The target is regulatory protein zeste from Diabrotica virgifera virgifera.

Target sequence: MSKSVLNGTKIIILKEIRDKKAILFGSFSDKLTKKDKIECWKTVHQKSTSLGLVPPNKDWTYSRDVFWQNLKKTTMKKVDNRRKTGSGGGTDSKFTEMDN

Starting antibody Fv, numbered sequentially along its heavy (H:) and light (L:) chains, with target residues left unprefixed: VH: EVQLQQSGTVLARPGASVKMSCKASGYDFIEHNMHWVKQRPGQGLEWIGTIDPFKGKTSYNQKFKGKAKLTAVTSASTAYMEVSSLTNEDSAVYYCTRISYSYDSLTTYWGQGTSVTVSS VL: DVLMTQTPLSLPVSLGDQASISCRSSQSLLDVLGDNLLEWYLQKPGQSPKLLIYKASSRASGVPDRFSGSGSGTDFTLKISRVEAEDLGVYYCFQDLWGYTFGGGTKLEIK

Backbone model:
């Protein structure tokens, strides 16, 4: 998988997680149960496997605990580097879209 | 804390079936897959299959399709494996195991094994 | 179907020796995140397997630093710098990128 294609598929997953953040990261309540969060992560997982980002033999917890953590850590590293340099320029637009 | 307690030794006749259990404690049973592994006497480890206890979805090593059947009862935190049409080749110790990541670390737990002996 | 080949099948040692065990995969175990999805397990006599190494080189919790894993792609090595009596048993490599496959095992035993 080329670096450009890999970054594009990561952006697709970042948008999916952003759209589902209320369920994935919301507090447990009458309206939000553990089963609701599991079903939502399974949806993210299915998309991640279909895009080639997560091996198809892995379960949904791999997407939550390995893939998402790696993606989040990579995103935070890029934000920190921008703060250190004080500017980003043109390459930051692609970088910022992926990091969002 | 985390424990996987397997059912006891089985002596069986050729052609019969055996159903063994793996009771999980110390974690939320629906959050992690359960794997099953075969080990014949004096031989290596062989992966049989995996069950997702949330809705009972299974996947199998092709070698064991039709031979092994994996199920789970979530209210009892118990996974089951049934091995059918027993032959001498099915005499083995069978393990249940939880192999899953917690962030950057792999965590594993193994049952003590269930010994199955098929005698003529 | 991934084949996992371990060598040697039996490795006789004296206590205090260095031991080296090889595992070769028929397919690359390097994933899209840059991790090699290869593990090492030790099974002592009469016991269940115990995780030693994951992602080719990361030691599991509680594993002494005399155990080290290395390699990438298709070729992997487990080294024990000073063999102790508690290290005796059968060592298995395990891949979990392309389904799930154990190696055939390497028995570490007293010479």
């Amino acid at each position: 998988m080329s670096k450009s294609v890999l970054n594009g598929t990561k952006i697709i997953i970042l948008k999916e997680i952003r759209d589902k953040k209320a369920i994935l990261f919301g507090s447990f309540s009458d309206k939000l149960t553990k089963k609701d969060k599991i079903e939502c992560w399974k949806t993210v997982h299915q998309k991640s496997t279909s895009l080639g980002l997560v091996p198809p033999n892995k379960d949904w917890t791999y997407s939550r605990d390995v893939f998402w953590q790696n993606l989040k850590k990579t995103t935070m590293k890029k934000v920190d580097n921008r703060r250190k340099t004080g500017s980003g320029g043109g390459t930051d637009s692609k970088f910022t879209e992926m990091d969002n | 804390e985390v424990q996987l307690q397997q059912s006891g030794t089985v002596l069986a006749r050729p052609g019969a079936s055996v159903k063994m259990s793996c009771k999980a404690s110390g974690y939320d049973f629906i959050e992690h897959n359960m794997h099953w592994v075969k080990q014949r006497p004096g031989q290596g480890l062989e992966w049989i299959g995996t069950i997702d206890p949330f809705k009972g979805k299974t996947s199998y090593n092709q070698k064991f399709k039709g031979k092994a059947k994996l199920t789970a009862v979530t209210s009892a935190s118990t996974a089951y494996m049934e091995v059918s049409s027993l032959t001498n080749e099915d005499s083995a110790v069978y393990y249940c195991t939880r192999i899953s990541y917690s962030y950057d670390s792999l965590t594993t737990y193994w049952g003590q094994g269930t010994s199955v002996t098929v005698s003529s | 179907d991934v084949l996992m080949t371990q060598t040697p099948l039996s490795l006789p040692v004296s206590l205090g020796d260095q031991a080296s065990i090889s595992c070769r995969s028929s397919q690359s175990l390097l994933d899209v995140l840059g991790d090699n999805l290869l593990e090492w397990y030790l099974q002592k006599p009469g016991q269940s397997p115990k995780l030693l190494i994951y992602k080719a080189s990361s030691r599991a919790s509680g594993v002494p630093d005399r155990f080290s894993g290395s390699g990438s792609g298709t070729d992997f090595t487990l080294k024990i710098s000073r063999v102790e009596a508690e290290d005796l048993g059968v060592y298995y490599c395990f891949q979990d990128l392309w389904g799930y496959t154990f190696g055939g095992g390497t028995k570490l035993e007293i010479k």

All structures and binding outcomes here come from computation, and none has been measured.

The first mutant combines L:L37M and L:Y100V. L:Leu37 grazes the target's Lys58 and Tyr62, while L:Tyr100 rests on Asn57 and hydrogen-bonds to its backbone. With these substitutions, the binder is predicted to bind about as tightly, so the starting design remains the current lead. Methionine is as peripheral as leucine, and valine still rests on Asn57 without the hydrogen bond. New heavy-chain bonds to Asp59 and Trp60 may offset the losses.

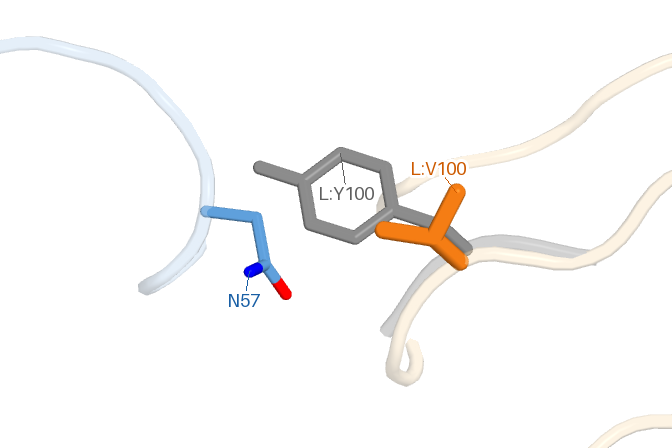
L:Y100V beside Asn57, with the old binder laid onto the new pose (old side chain gray, new orange, target residues blue). In every panel, a dashed line is a polar contact in that particular model; the description keeps to bonds found in a majority of the models.

Next come H:E31R and L:Y100K. H:Glu31 forms a salt bridge with Lys34, and L:Tyr100 sits against Asn57. Set against the current lead, this mutant's predicted binding is far inferior. No reliable pose emerges, but adding positive charge near a lysine-rich surface plausibly causes repulsion.

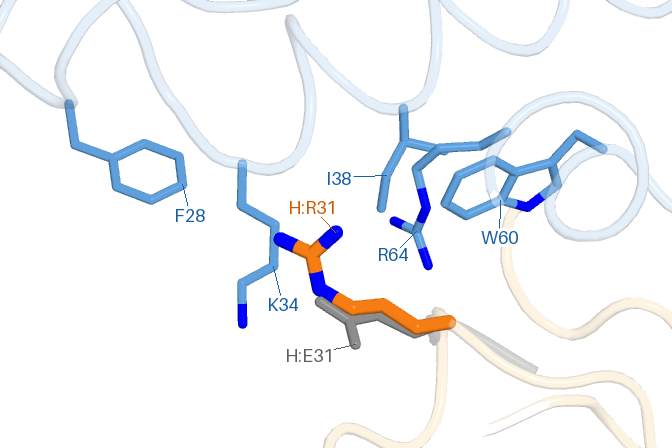
H:E31R laid onto the earlier design's pose, near Lys34, Ile38, Trp60 and Arg64.

H:K57T and L:W98Q replace residues that have no consistent contact with the target. The mutant is computed to bind more strongly and becomes the current lead. H:Thr57 stays clear of the target and L:Gln98 only brushes Asn57, so the contacts do not explain the gain.

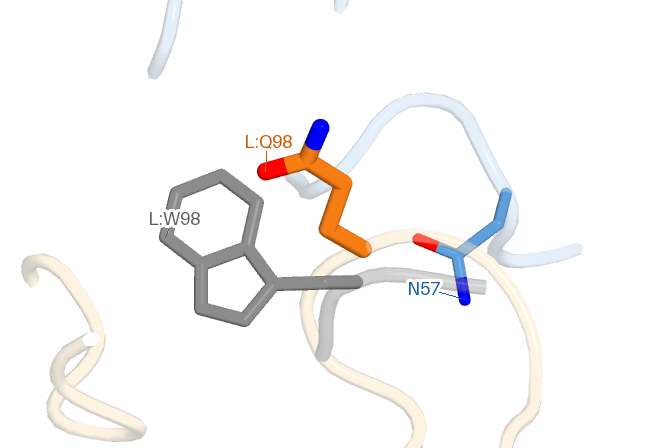
L:W98Q beside the target's Asn57.

H:K55Y and H:I99V alter a lysine that pairs with Glu39 and an isoleucine with no lasting target contact. Together they are predicted to enhance affinity, and both are carried forward. H:Tyr55 lies against Lys42, H:Val99 remains out of contact, and H:Glu31 gains a backbone hydrogen bond to Trp60. A ring may suit Lys42 better than another positive charge does, although neither substitution is tested alone.

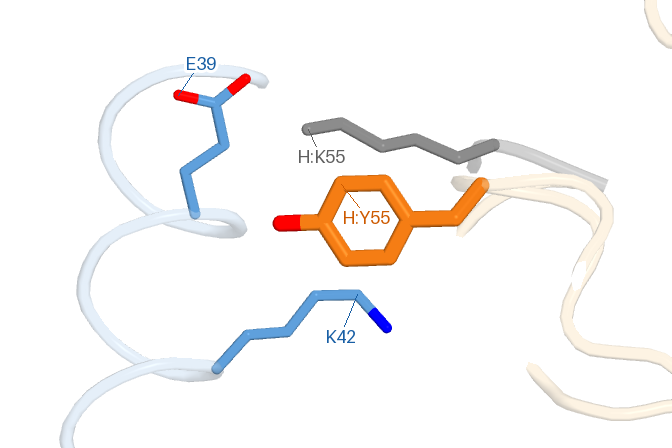
H:K55Y with the target's Glu39 and Lys42.

H:E31G and H:D52Q change two acidic residues. H:Glu31 engages Lys34 and Trp60, and H:Asp52 forms a salt bridge with Lys42. The modelled complex binds far less tightly than the current lead. Its pose is too uncertain to read, but losing the charge partners of these lysines is a likely cause.

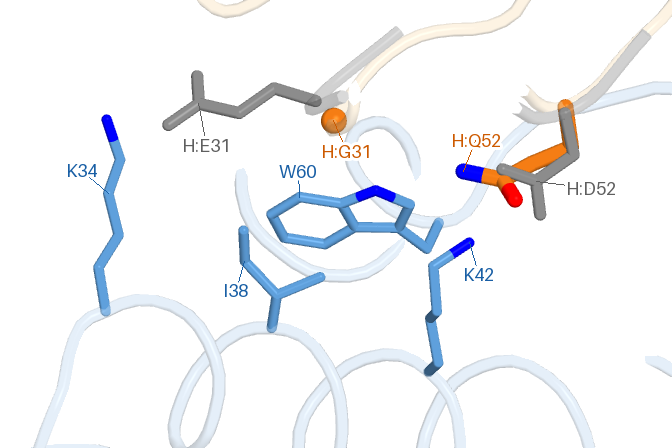
H:E31G and H:D52Q laid onto the earlier design's pose, near Lys34, Ile38, Lys42 and Trp60.

The next mutant carries H:H32Y, L:L37H and L:Y100P, whose original residues touch Thr61, Pro55 and Asn57, respectively. With these substitutions, the binder is expected to bind more tightly, making it the current lead. H:Tyr32 keeps the Thr61 contact, and L:Pro100 stays on Asn57 without tyrosine's hydrogen bond. L:His37 reaches Pro55, Lys58 and Tyr62 and hydrogen-bonds to Lys58, while H:Glu31 adds a salt bridge to Arg64. Histidine's polar ring plausibly suits this mixed patch, but the credit belongs to the combination.

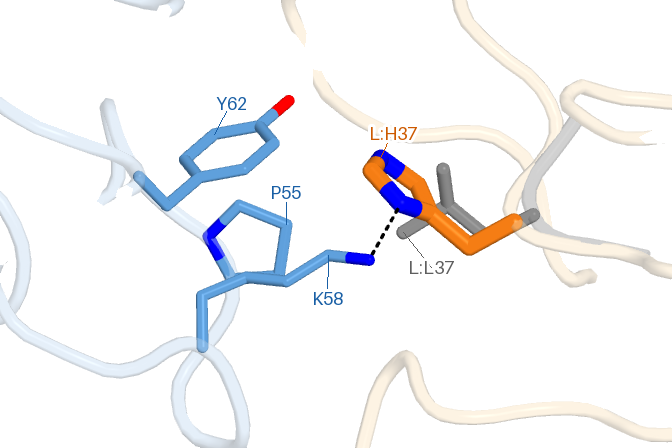
L:L37H among Pro55, Lys58 and Tyr62.

H:Y101R comes paired with L:L33G. H:Tyr101 lies across Thr61, Tyr62 and Val66, and L:Leu33 nestles against Leu6 and Phe67. Predicted binding is far inferior to the current lead's, and no dependable pose is found. The pair probably strips away nonpolar packing, since glycine has no side chain and arginine brings charge to a largely hydrophobic patch.

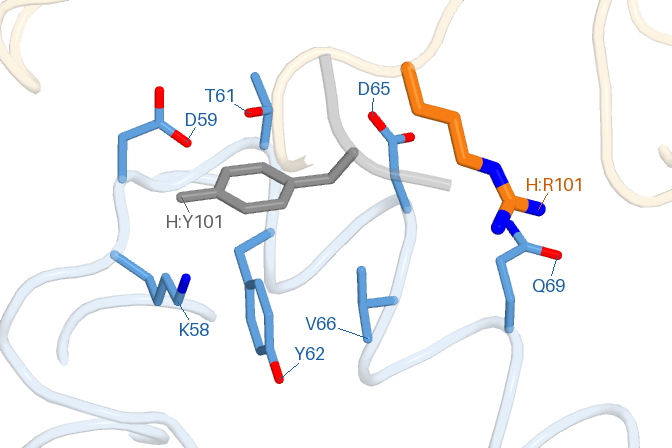
H:Y101R with nearby target residues, including Lys58, Thr61, Tyr62 and Val66.

In the mutant with H:M34I and L:L97T, the original methionine makes no regular target contact and the leucine leans on Pro55. It is computed to bind more strongly, and both substitutions join the current lead. H:Ile34 stays off the interface. L:Thr97 keeps Pro55 and gains a hydrogen bond between its backbone and that of Asn57, so the smaller side chain may let the two loops settle closer.

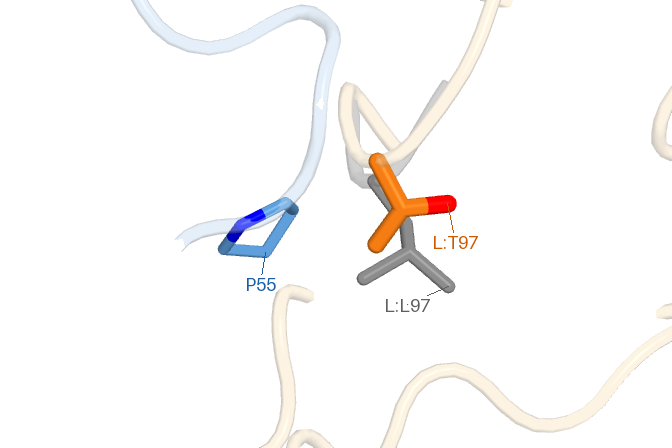
L:L97T beside the target's Pro55.

H:Y32V and L:L33D replace the ring on Thr61 and the leucine on Leu6 and Phe67. They are predicted to diminish affinity. H:Val32 only skims Asp59, L:Asp33 trades its packing for a salt bridge with Lys10, and nearby heavy-chain contacts with Lys34, Lys35 and Trp60 loosen. The new charge pair apparently cannot repay the lost packing.

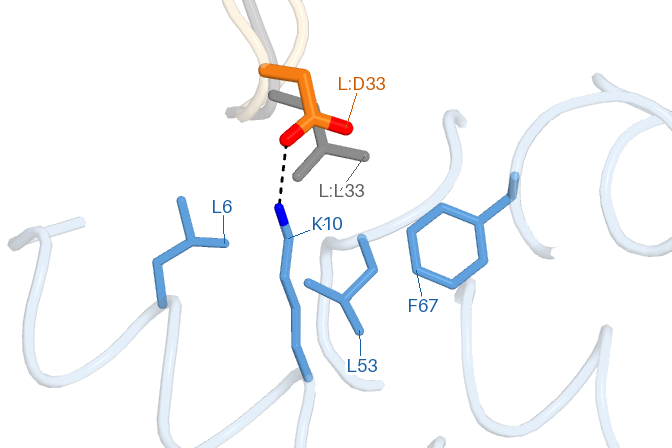
L:L33D with Leu6, Lys10, Leu53 and Phe67.

Next, H:E31G is paired with L:P100Y. H:Glu31 now bridges Lys34 and Arg64 and contacts Ile38 and Trp60, while L:Pro100 rests on Asn57. The modelled complex binds less tightly than the current lead. Glycine loses the salt bridges and hardly reaches the surface. Tyrosine regains its bond to the Asn57 backbone, though L:Thr97 loses its own. The missing glutamate is the likelier cause.

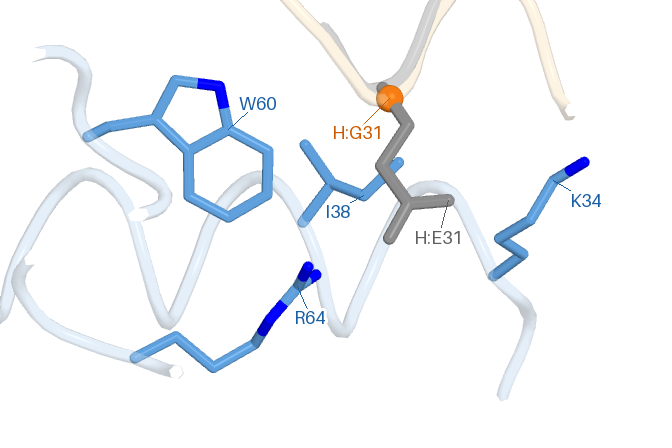
H:E31G with Lys34, Ile38, Trp60 and Arg64.

L:H37N and L:T97Y change the histidine against Pro55, Lys58 and Tyr62 and the threonine that touches Pro55 and bonds to Asn57. With this pair, the binder is predicted to bind far less tightly. L:Asn37 preserves the hydrogen bond to Lys58 but loses the packing, and L:Tyr97 keeps Pro55 but loses the backbone bond. This loop seems to need a close fit as well as polar partners.

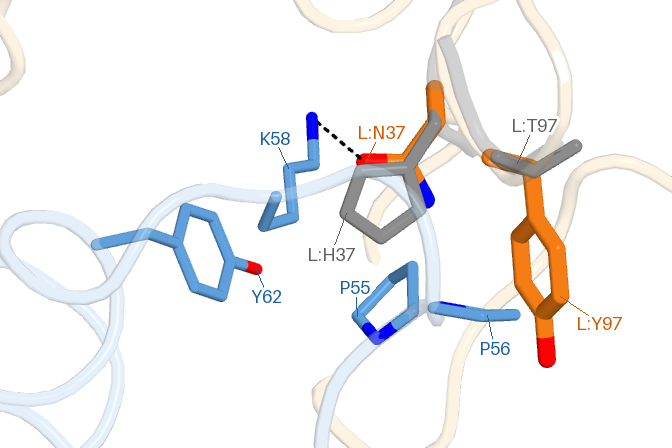
L:H37N and L:T97Y with Pro55, Pro56, Lys58 and Tyr62.

L:Q98Y and L:P100Y replace a glutamine that brushes Pro56 and Asn57 and the proline on Asn57. Predicted binding is about equal to that of the current lead, which is retained. L:Tyr98 settles on Pro56, and both L:Tyr100 and L:Gly99 hydrogen-bond to Asn57, with no evident benefit. This tolerance for L:P100Y supports the inference that H:E31G caused the earlier decline.

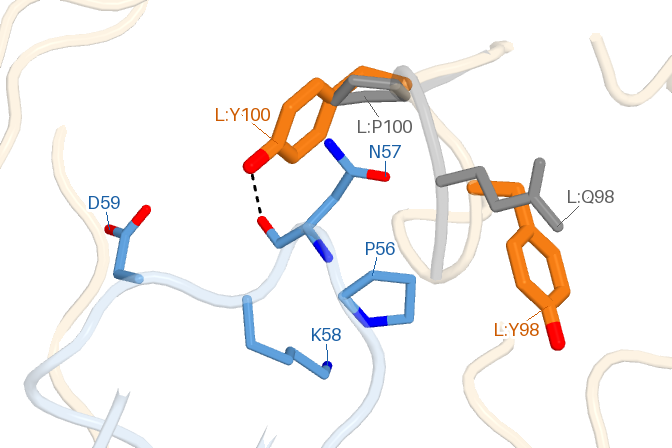
L:P100Y and L:Q98Y along Pro56, Asn57, Lys58 and Asp59.

H:I30Y and H:Y101R alter the isoleucine against Lys35 and Ile38 and the tyrosine over Thr61, Tyr62 and Val66. This mutant is computed to bind less strongly than the current lead. H:Tyr30 keeps its neighbors and adds Lys34. H:Arg101 retains Tyr62 and Val66 and pairs with Asp59, but sits near the like-charged Lys58, while H:Asn33 and H:His35 lose their hydrogen bonds to Asp59. Repulsion and the disturbed network probably outweigh the salt bridge.

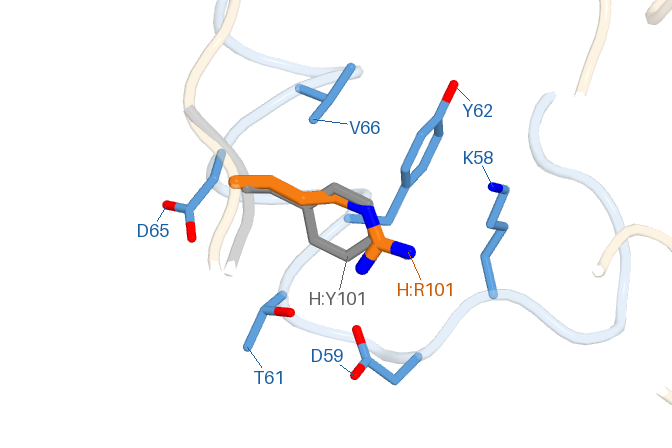
H:Y101R with Lys58, Asp59, Thr61, Tyr62, Asp65 and Val66.

Another mutant combines H:I30V, H:N33T and H:Y55D. H:Ile30 touches Lys35 and Ile38, H:Asn33 bonds to Asp59, and H:Tyr55 bonds to Glu39 while lying against Lys42. The set is predicted to diminish affinity. Threonine preserves the Asp59 contacts, but valine scarcely reaches Ile38, and aspartate exchanges the ring's contacts for a salt bridge with Lys42. H:Glu31 also slips off Ile38 and Trp60, suggesting that the shorter side chains loosen the fit along this helix.

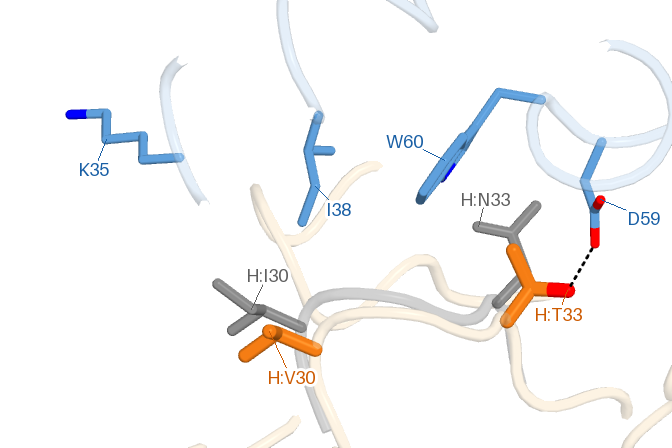
H:N33T and H:I30V with Lys35, Ile38, Asp59 and Trp60.

H:F54S, H:Y101R and H:Y103W change three aromatic residues. H:Phe54 spans Lys35, Ile38, Glu39 and Lys42, H:Tyr101 covers Thr61, Tyr62 and Val66, and H:Tyr103 touches Gln69 and pairs backbones with Asp65. The modelled complex binds far less tightly than the current lead. Tryptophan keeps its predecessor's contacts and adds Lys73. Serine hydrogen-bonds to Lys35 and Lys42 but packs only against Ile38, and arginine again approaches Lys58. Lost aromatic coverage and charge repulsion are the likely costs.

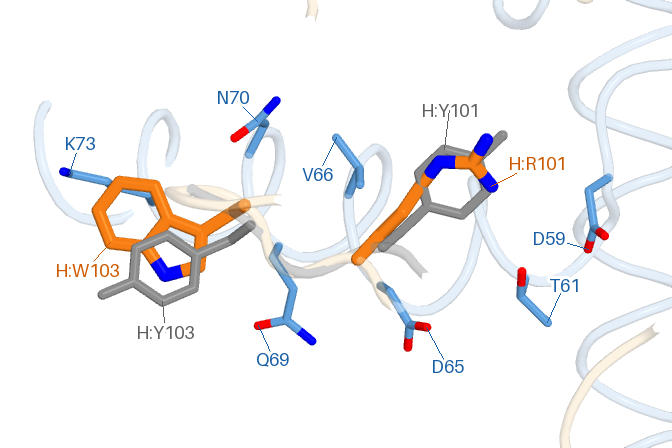
H:Y101R and H:Y103W with target residues including Asp59, Asp65, Val66, Gln69 and Lys73.

The best design overall carries H:H32Y, H:M34I, H:K55Y, H:K57T, H:I99V, L:L37H, L:L97T, L:W98Q and L:Y100P. It is predicted to bind far better than the starting design, and its interface is modelled with confidence.

Its sequence is: VH: EVQLQQSGTVLARPGASVKMSCKASGYDFIEYNIHWVKQRPGQGLEWIGTIDPFYGTTSYNQKFKGKAKLTAVTSASTAYMEVSSLTNEDSAVYYCTRVSYSYDSLTTYWGQGTSVTVSS VL: DVLMTQTPLSLPVSLGDQASISCRSSQSLLDVLGDNHLEWYLQKPGQSPKLLIYKASSRASGVPDRFSGSGSGTDFTLKISRVEAEDLGVYYCFQDTQGPTFGGGTKLEIK

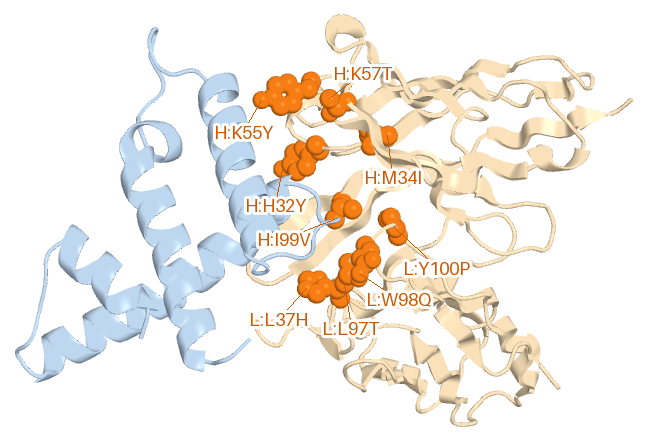
The whole final complex, with the target pale blue, the binder pale orange and side chains that differ from the start as orange spheres.

The predictions favor a binder that meets this target's positive charges with acids while keeping broad packing around them. H:Asp28 and H:Glu31 pair with Lys34, H:Glu31 also with Arg64, H:Asp52 with Lys42, and L:Asp96 with Lys58. The helix from Lys35 to Lys42 suits a substantial nonpolar side chain at H:30 and rings at H:54 and H:55. Tyrosines at H:32 and H:101 cover Thr61, Tyr62 and Val66, and leucine at L:33 covers Leu6 and Phe67.

Along the loop from Pro55 to Asp59, the predictions favor histidine at L:37, a compact residue at L:97, and hydrogen-bond donors at H:33 and H:35. L:98 and L:100 appear more forgiving. Because substitutions were always tested in groups, these preferences are inferences. They argue against removing the acid at H:31, adding positive charge near Lys34 or Lys58, and giving up a well-packed side chain for a salt bridge or hydrogen bond.